# A Nanobody Against a Lentilactobacillus Bacteriocin, Swap by Swap

The target is a bacteriocin from Lentilactobacillus, and the sequence shown may be only one domain of it. Bacteriocins are antibacterial peptides or proteins that bacteria use against competitors.

Target sequence: MKTKTMIATGLLTAGLGLGAVSTTANAASWHKGTPSALRGKWKTKPWTQSGYKYDYRSFISAHKIISEVRGLNGGPSDMAAPTVQHARYKYLGNHLYKFKGTSLGTSPSSCYIKWKSHNHIVIKPWSNNKVFSYYRY

The binder is a nanobody, a single antibody domain that meets its target mainly through three loops, CDR1, CDR2 and CDR3. Residues are numbered sequentially along each chain.

Starting binder sequence: QVQLQESGGGLVQAGGSLRLSCAASGSDGDIDFMGWYRQAPGKQREFVAISGARGIQYAGSVKGRFTISRDNAKNTVYLQMNSLEPEDTAVYYCNVFYQMQFYWGQGTQVTVSA

Predicted structure:
Amino acid sequence: MKTKTMIATGLLTAGLGLGAVSTTANAASWHKGTPSALRGKWKTKPWTQSGYKYDYRSFISAHKIISEVRGLNGGPSDMAAPTVQHARYKYLGNHLYKFKGTSLGTSPSSCYIKWKSHNHIVIKPWSNNKVFSYYRY
Amino acid sequence: QVQLQESGGGLVQAGGSLRLSCAASGSDGDIDFMGWYRQAPGKQREFVAISGARGIQYAGSVKGRFTISRDNAKNTVYLQMNSLEPEDTAVYYCNVFYQMQFYWGQGTQVTVSA
Repeated sequence: MKTKTMIATGLLTAGLGLGAVSTTANAASWHKGTPSALRGKWKTKPWTQSGYKYDYRSFISAHKIISEVRGLNGGPSDMAAPTVQHARYKYLGNHLYKFKGTSLGTSPSSCYIKWKSHNHIVIKPWSNNKVFSYYRY
Repeated sequence: QVQLQESGGGLVQAGGSLRLSCAASGSDGDIDFMGWYRQAPGKQREFVAISGARGIQYAGSVKGRFTISRDNAKNTVYLQMNSLEPEDTAVYYCNVFYQMQFYWGQGTQVTVSA
């Protein structure tokens, strides 16, 4: 987002760096893929539930968000939400993005991501109020 | 909101078997993984088994004796518990991970007598 110098083109590069924003037929705001500024490997700080420590890891690539929860001291690890395959996104202003696509099981999937800095994002799943800070690694 | 209905607990002699089941309802999308935890009196809740996208995982203390299986069409997870020992006595909780949250059943008591 600090690379938001949207040269006079005025479109497509606000907060996104490479401007991976599509201007296609769904001009109502859904763009194919993911914003380039959000792409990378992301993890949360550890958290504890029922005596086990976990973190989340999310990988945001050109067309998908893949996530896993990892047990750090003997608890379970698996692929988890947010998982958004065939991703499309909508910019909602104030560095907030909504994503939609399909889960690993092919059902509809969505989440929200707020960009905080090059190395910090916040992810919120569609259906609850829990938010997670992720840090680039 | 995900709701969980457990069944199958009870009393059994050491060496015996029980089968637990848990049906999940109220999810609007895919459940990431389903599993079982247990809590013995005076102890912390501990992991038992999980079934998810990367397969099946067991706690070391139950590996080889317990078998988890899952029917994704019914959003139902099962725990076959064989060769039960008195140390397996606990309340067993069904667990679901969905939309970055764990959801828990009310628990079912399993008691293994010597």

Nothing here was measured at the bench: the structures, contacts and rankings are all computed predictions.

The site on the target mixes strands and loops. Aromatic and nonpolar residues (W47, Y54, Y56, V69, P76, F132, Y134) share it with two acids, E68 and D78, and a lysine, K130. Each candidate below is compared with the parent sequence, meaning the best design so far.

## The outer part of CDR3: positions 101 and 99

What does Q to H at position 101 do, near the target's K130? The candidate ranks worse, and the parent sequence stays. Q101 lies against K130 in the parent, while H101 only grazes it. The weaker contact with the lysine probably accounts for the result.

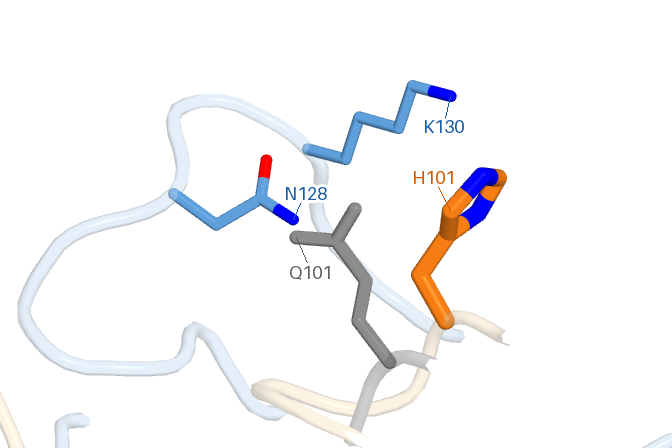
Q to H at position 101, with the old side chain gray, the new one orange and the target's N128 and K130 in blue. In every panel, a dashed line is a polar contact in that particular model; the discussion ignores those that don't recur across predictions.

Two residues back in the same loop, how does Q to I at position 99 fare? It is disfavored by the calculation, so the parent is unchanged. Q99 rests on the target's S127, and its backbone hydrogen-bonds to N128. I99 keeps S127 and adds P125, but the hydrogen bond is gone. The extra nonpolar contact perhaps doesn't repay that loss.

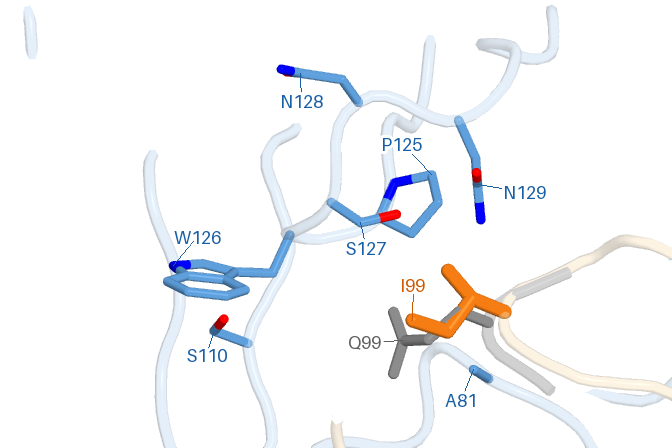
Q to I at position 99, near the target's A81, S110, P125, W126, S127, N128 and N129.

## The CDR2 glycine: position 52

G52 sits in CDR2 and lightly touches the target's D78. What if it becomes leucine, G to L at position 52? This candidate ranks far worse and is dropped. The model no longer settles on a trustworthy placement for the complex, so there are no new contacts to read. Glycine has no side chain, and the likely problem is the added bulk beside D78.

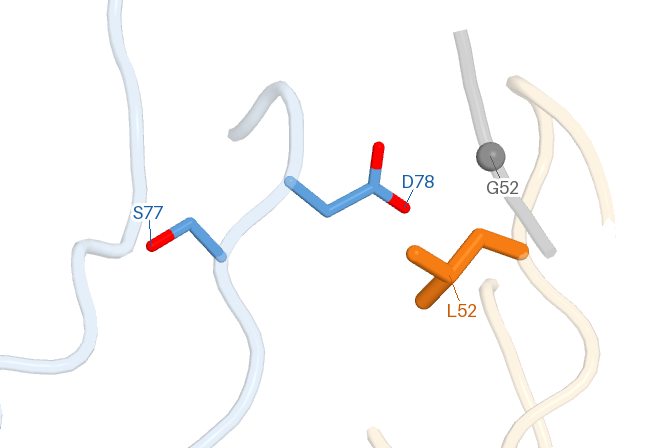
G to L at position 52, beside the target's S77 and D78.

Does a smaller, polar side chain behave differently, with G to T at position 52? It too is strongly disfavored by the calculation, and the parent stays. Again the predicted complex is too uncertain to interpret. Threonine could in principle hydrogen-bond to an acid, yet that doesn't rescue it, which is consistent with a limit on bulk.

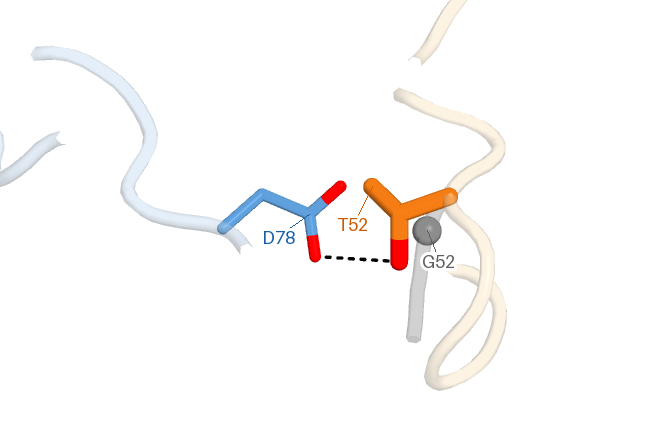
G to T at position 52, beside the target's D78.

What about four swaps together: G to H at position 52, A to N at 53, G to H at 55 and F to V at 97? The candidate ranks far worse, leaving the parent in place. In the parent, A53 makes a backbone hydrogen bond to D78 and lies on M79, G55 has no steady contact, and F97 in CDR3 covers Y56, V69 and A80. No dependable pose replaces these. Bulk at 52 may contribute, but the four swaps can't be separated.

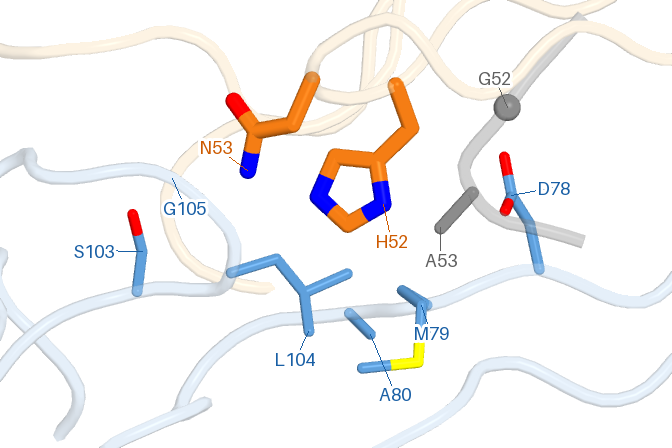
G to H at position 52 and A to N at 53, near the target's D78, M79, A80, S103, L104 and G105.

And an aromatic ring at the glycine, G to Y at position 52? The calculation puts it far below the parent, which is kept. The pose is once more unreliable. Tyrosine is bulkier still, so the same inference about size holds.

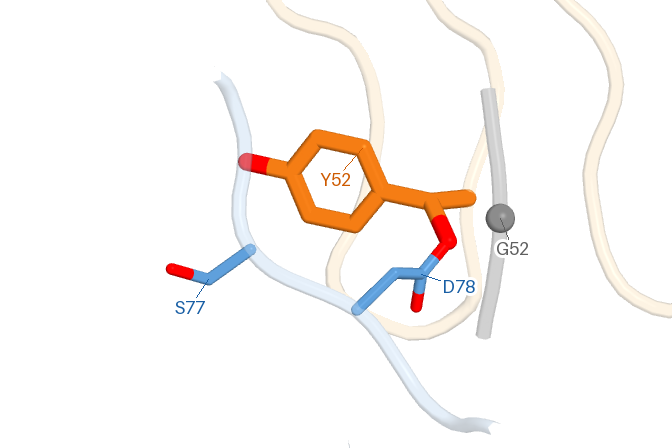
G to Y at position 52, beside the target's S77 and D78.

## The middle of CDR3: position 97

How does F to N at position 97 fare, where the parent's phenylalanine covers the target's Y56, V69 and A80? This one is favored by the calculation and becomes the new parent sequence. N97 gives up that nonpolar coverage and hydrogen-bonds to Y56 instead. Elsewhere, W104 gains contact with Q49, while D32 loses its packing on A81 and M100 loses P82. A polar side chain seems to suit Y56 here, though the neighboring shifts may also matter.

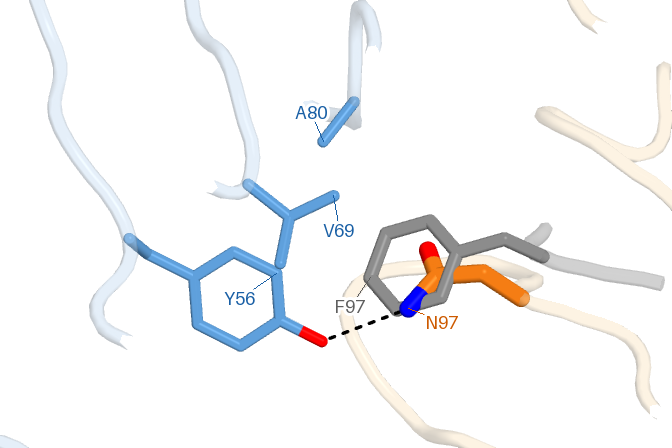
F to N at position 97, near the target's Y56, V69 and A80.

## Swaps spread over all three loops

What do D to I at position 30, F to D at 33, A to V at 53 and M to K at 100 do together? The candidate ranks far worse, and the parent stays. There, D30 grazes S103 and S107, F33 rests on V69 and D78, and A53 holds D78 through its backbone and touches M79. M100 sits among Y56, A81, P125, F132 and Y134, with a backbone hydrogen bond to Y56. The new complex can't be placed with confidence. A charged lysine among those mostly nonpolar neighbors is one plausible cause, but nothing isolates it.

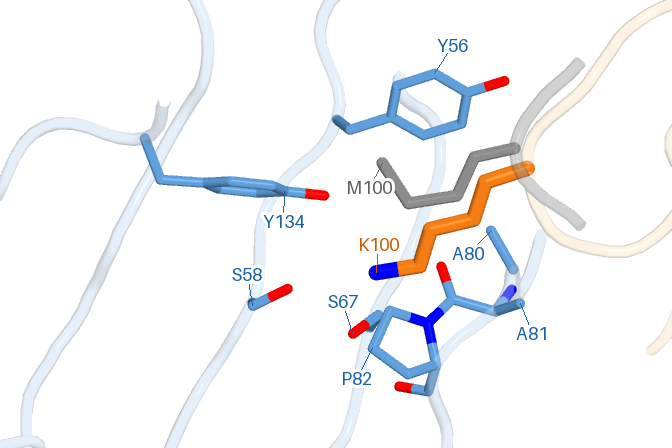
M to K at position 100, laid onto the earlier design's pose, with the target's Y56, S58, S67, A80, A81, P82 and Y134.

What of D to N at position 32, A to G at 53, Q to Y at 57 and Q to E at 101? This set also falls far behind the parent, which is retained. In the parent, D32 lies on A80 and its side chain hydrogen-bonds to the backbone of A81, A53 holds D78 and M79, Q57 reaches the backbone of S77, and Q101 hydrogen-bonds to K130. With no reliable new pose, the contacts don't show which swap is responsible.

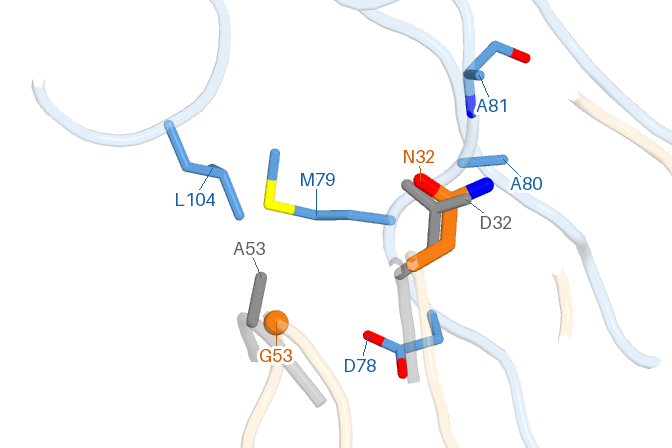
D to N at position 32 and A to G at 53, near the target's D78, M79, A80, A81 and L104.

How does a related set do: D to N at position 32, A to F at 53, N to F at 97 and Q to E at 101? It ranks worse, and the parent stands, but this time the contacts are readable. N32 hydrogen-bonds to the backbone of M79 rather than A81, F53 keeps A53's contacts, and E101 forms a salt bridge with K130. F97 returns to Y56, V69 and A80 without the hydrogen bond to Y56. Q99 also loses P125, and M100 loses Y134. The missing Y56 bond may weigh here, though the swaps came as a group.

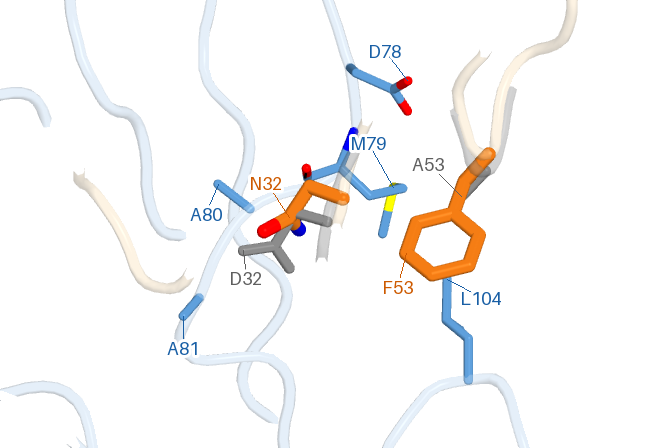
A to F at position 53 and D to N at 32, near the target's D78, M79, A80, A81 and L104.

## Aromatic anchors: positions 33 and 102

In CDR1, F33 rests on the target's V69 and D78. What does F to K at position 33 do? The candidate ranks far worse and isn't carried forward. Lysine could in principle pair with the acid D78, but the model gives no pose firm enough to show it. A charged chain is probably a poor match for nonpolar V69.

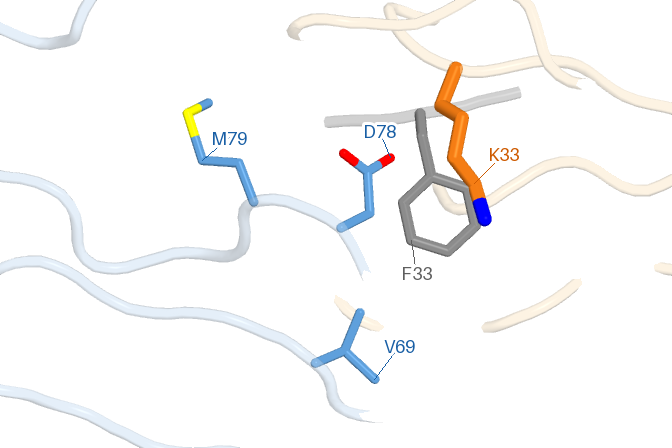
F to K at position 33, near the target's V69, D78 and M79.

In CDR3, what follows from F to V at position 102? It is heavily disfavored by the calculation, and the parent remains. F102 covers W47, Q49, Y54 and V69, and no confident arrangement takes its place. Valine is smaller and lacks the ring, so it likely can't fill the same space.

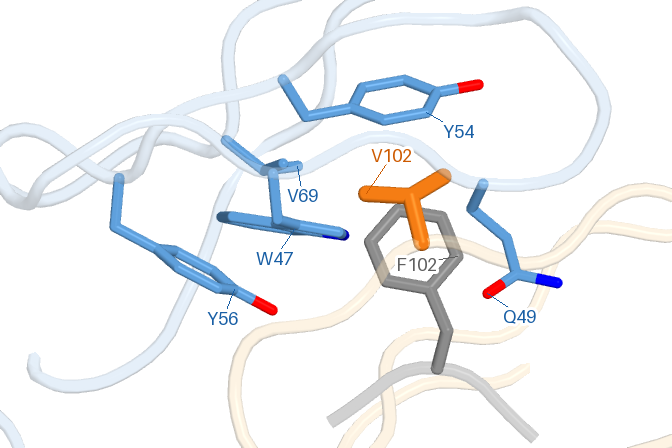
F to V at position 102, near the target's W47, Q49, Y54, Y56 and V69.

Back at CDR1, what about a larger ring, F to W at position 33? The candidate ranks better and becomes the parent sequence. W33 keeps V69 and D78 and adds P76. D32 next door loses its contact with A80 and its hydrogen bond to A81's backbone, so the gain has a cost. The larger aromatic surface probably outweighs it.

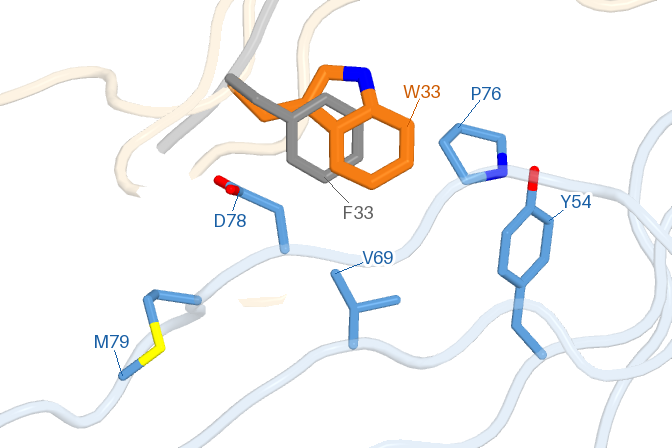
F to W at position 33, near the target's Y54, V69, P76, D78 and M79.

## Charge and polarity around D78 and K130

What do D to N at position 32, A to S at 53, I to P at 56 and Q to E at 101 do together? This group is favored by the calculation and is carried forward as the parent. D32 only grazed D78, whereas N32 hydrogen-bonds to it and to the backbone of M79. S53 keeps the backbone bond to D78 and adds another hydrogen bond there, losing M79. Position 56 has no steady contact either way. E101 gains a salt bridge with K130, Q57 gains a hydrogen bond to D78, and R54 loses M79. The new charges and polar groups suit their neighbors better, but no single swap can claim the credit.

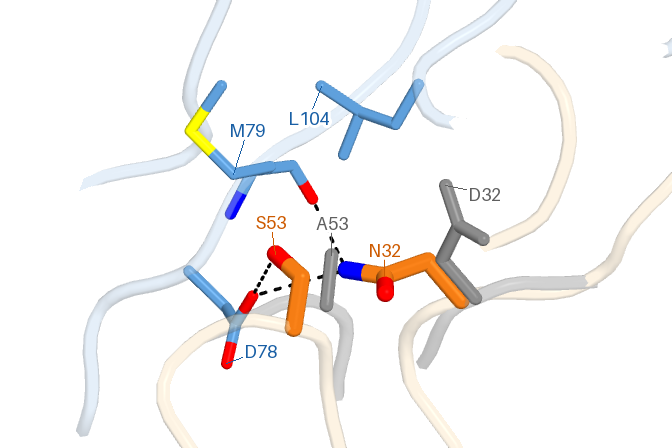
A to S at position 53 and D to N at 32, near the target's D78, M79 and L104.

And G to I at position 29, S to K at 53, R to E at 54 and E to I at 101? The candidate ranks worse, so the parent is kept. R54 had a salt bridge with E68, while E54 places a negative charge close to D78. I101 still touches K130 but can't form the salt bridge. K53 reaches M79 and L104, and W33 gains Y54, yet D30 loses S107 and N32 loses both its hydrogen bonds. Position 29 makes no steady contact before or after. The reversed charge at 54 is a likely contributor, not a proven one.

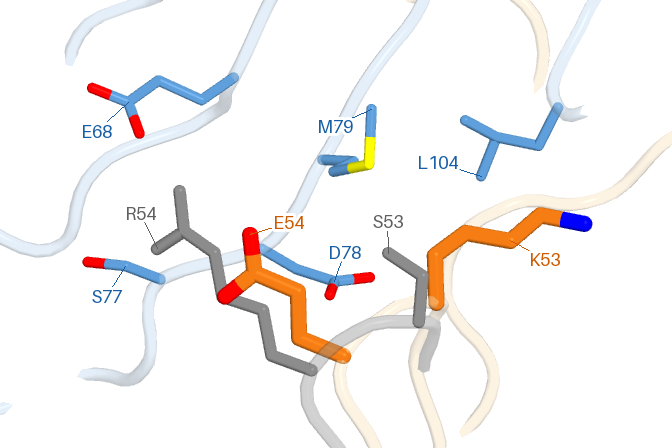
R to E at position 54 and S to K at 53, near the target's E68, S77, D78, M79 and L104.

## The final design

The overall best is the last parent sequence, with N32, W33, S53, P56, N97 and E101. It ranks far better than the starting design, and its predicted interface is confident.

Final binder sequence: QVQLQESGGGLVQAGGSLRLSCAASGSDGDINWMGWYRQAPGKQREFVAISGSRGPQYAGSVKGRFTISRDNAKNTVYLQMNSLEPEDTAVYYCNVNYQMEFYWGQGTQVTVSA

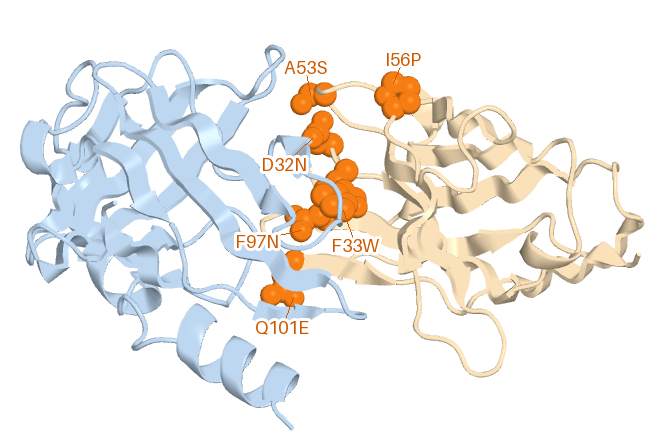
The whole final complex, with the target pale blue, the binder pale orange and the side chains that differ from the start as orange spheres.

## What this target wants from a binder

The predictions favor large aromatics at two positions: tryptophan at 33, against V69, P76 and D78, and phenylalanine at 102, against W47, Q49, Y54 and V69. They favor asparagine over phenylalanine at 97, where it meets Y56. Methionine at 100 fills a mostly nonpolar pocket, though its replacement was tried only within a group.

Around the acids, the predictions favor arginine at 54, facing E68 and D78, with polar N32 and S53 beside D78. Glutamate at 101 suits K130. These preferences are less certain, because the swaps behind them always came in groups, and N32 and E101 also appear in candidates that rank worse. Glutamine at 99 is better supported, since isoleucine alone ranks worse.

The clearest thing to avoid is a side chain at 52: leucine, threonine and tyrosine each rank far worse alone. Lysine at 33 and valine at 102 do too. Extra negative charge near D78 also looks unwise, on more tentative evidence.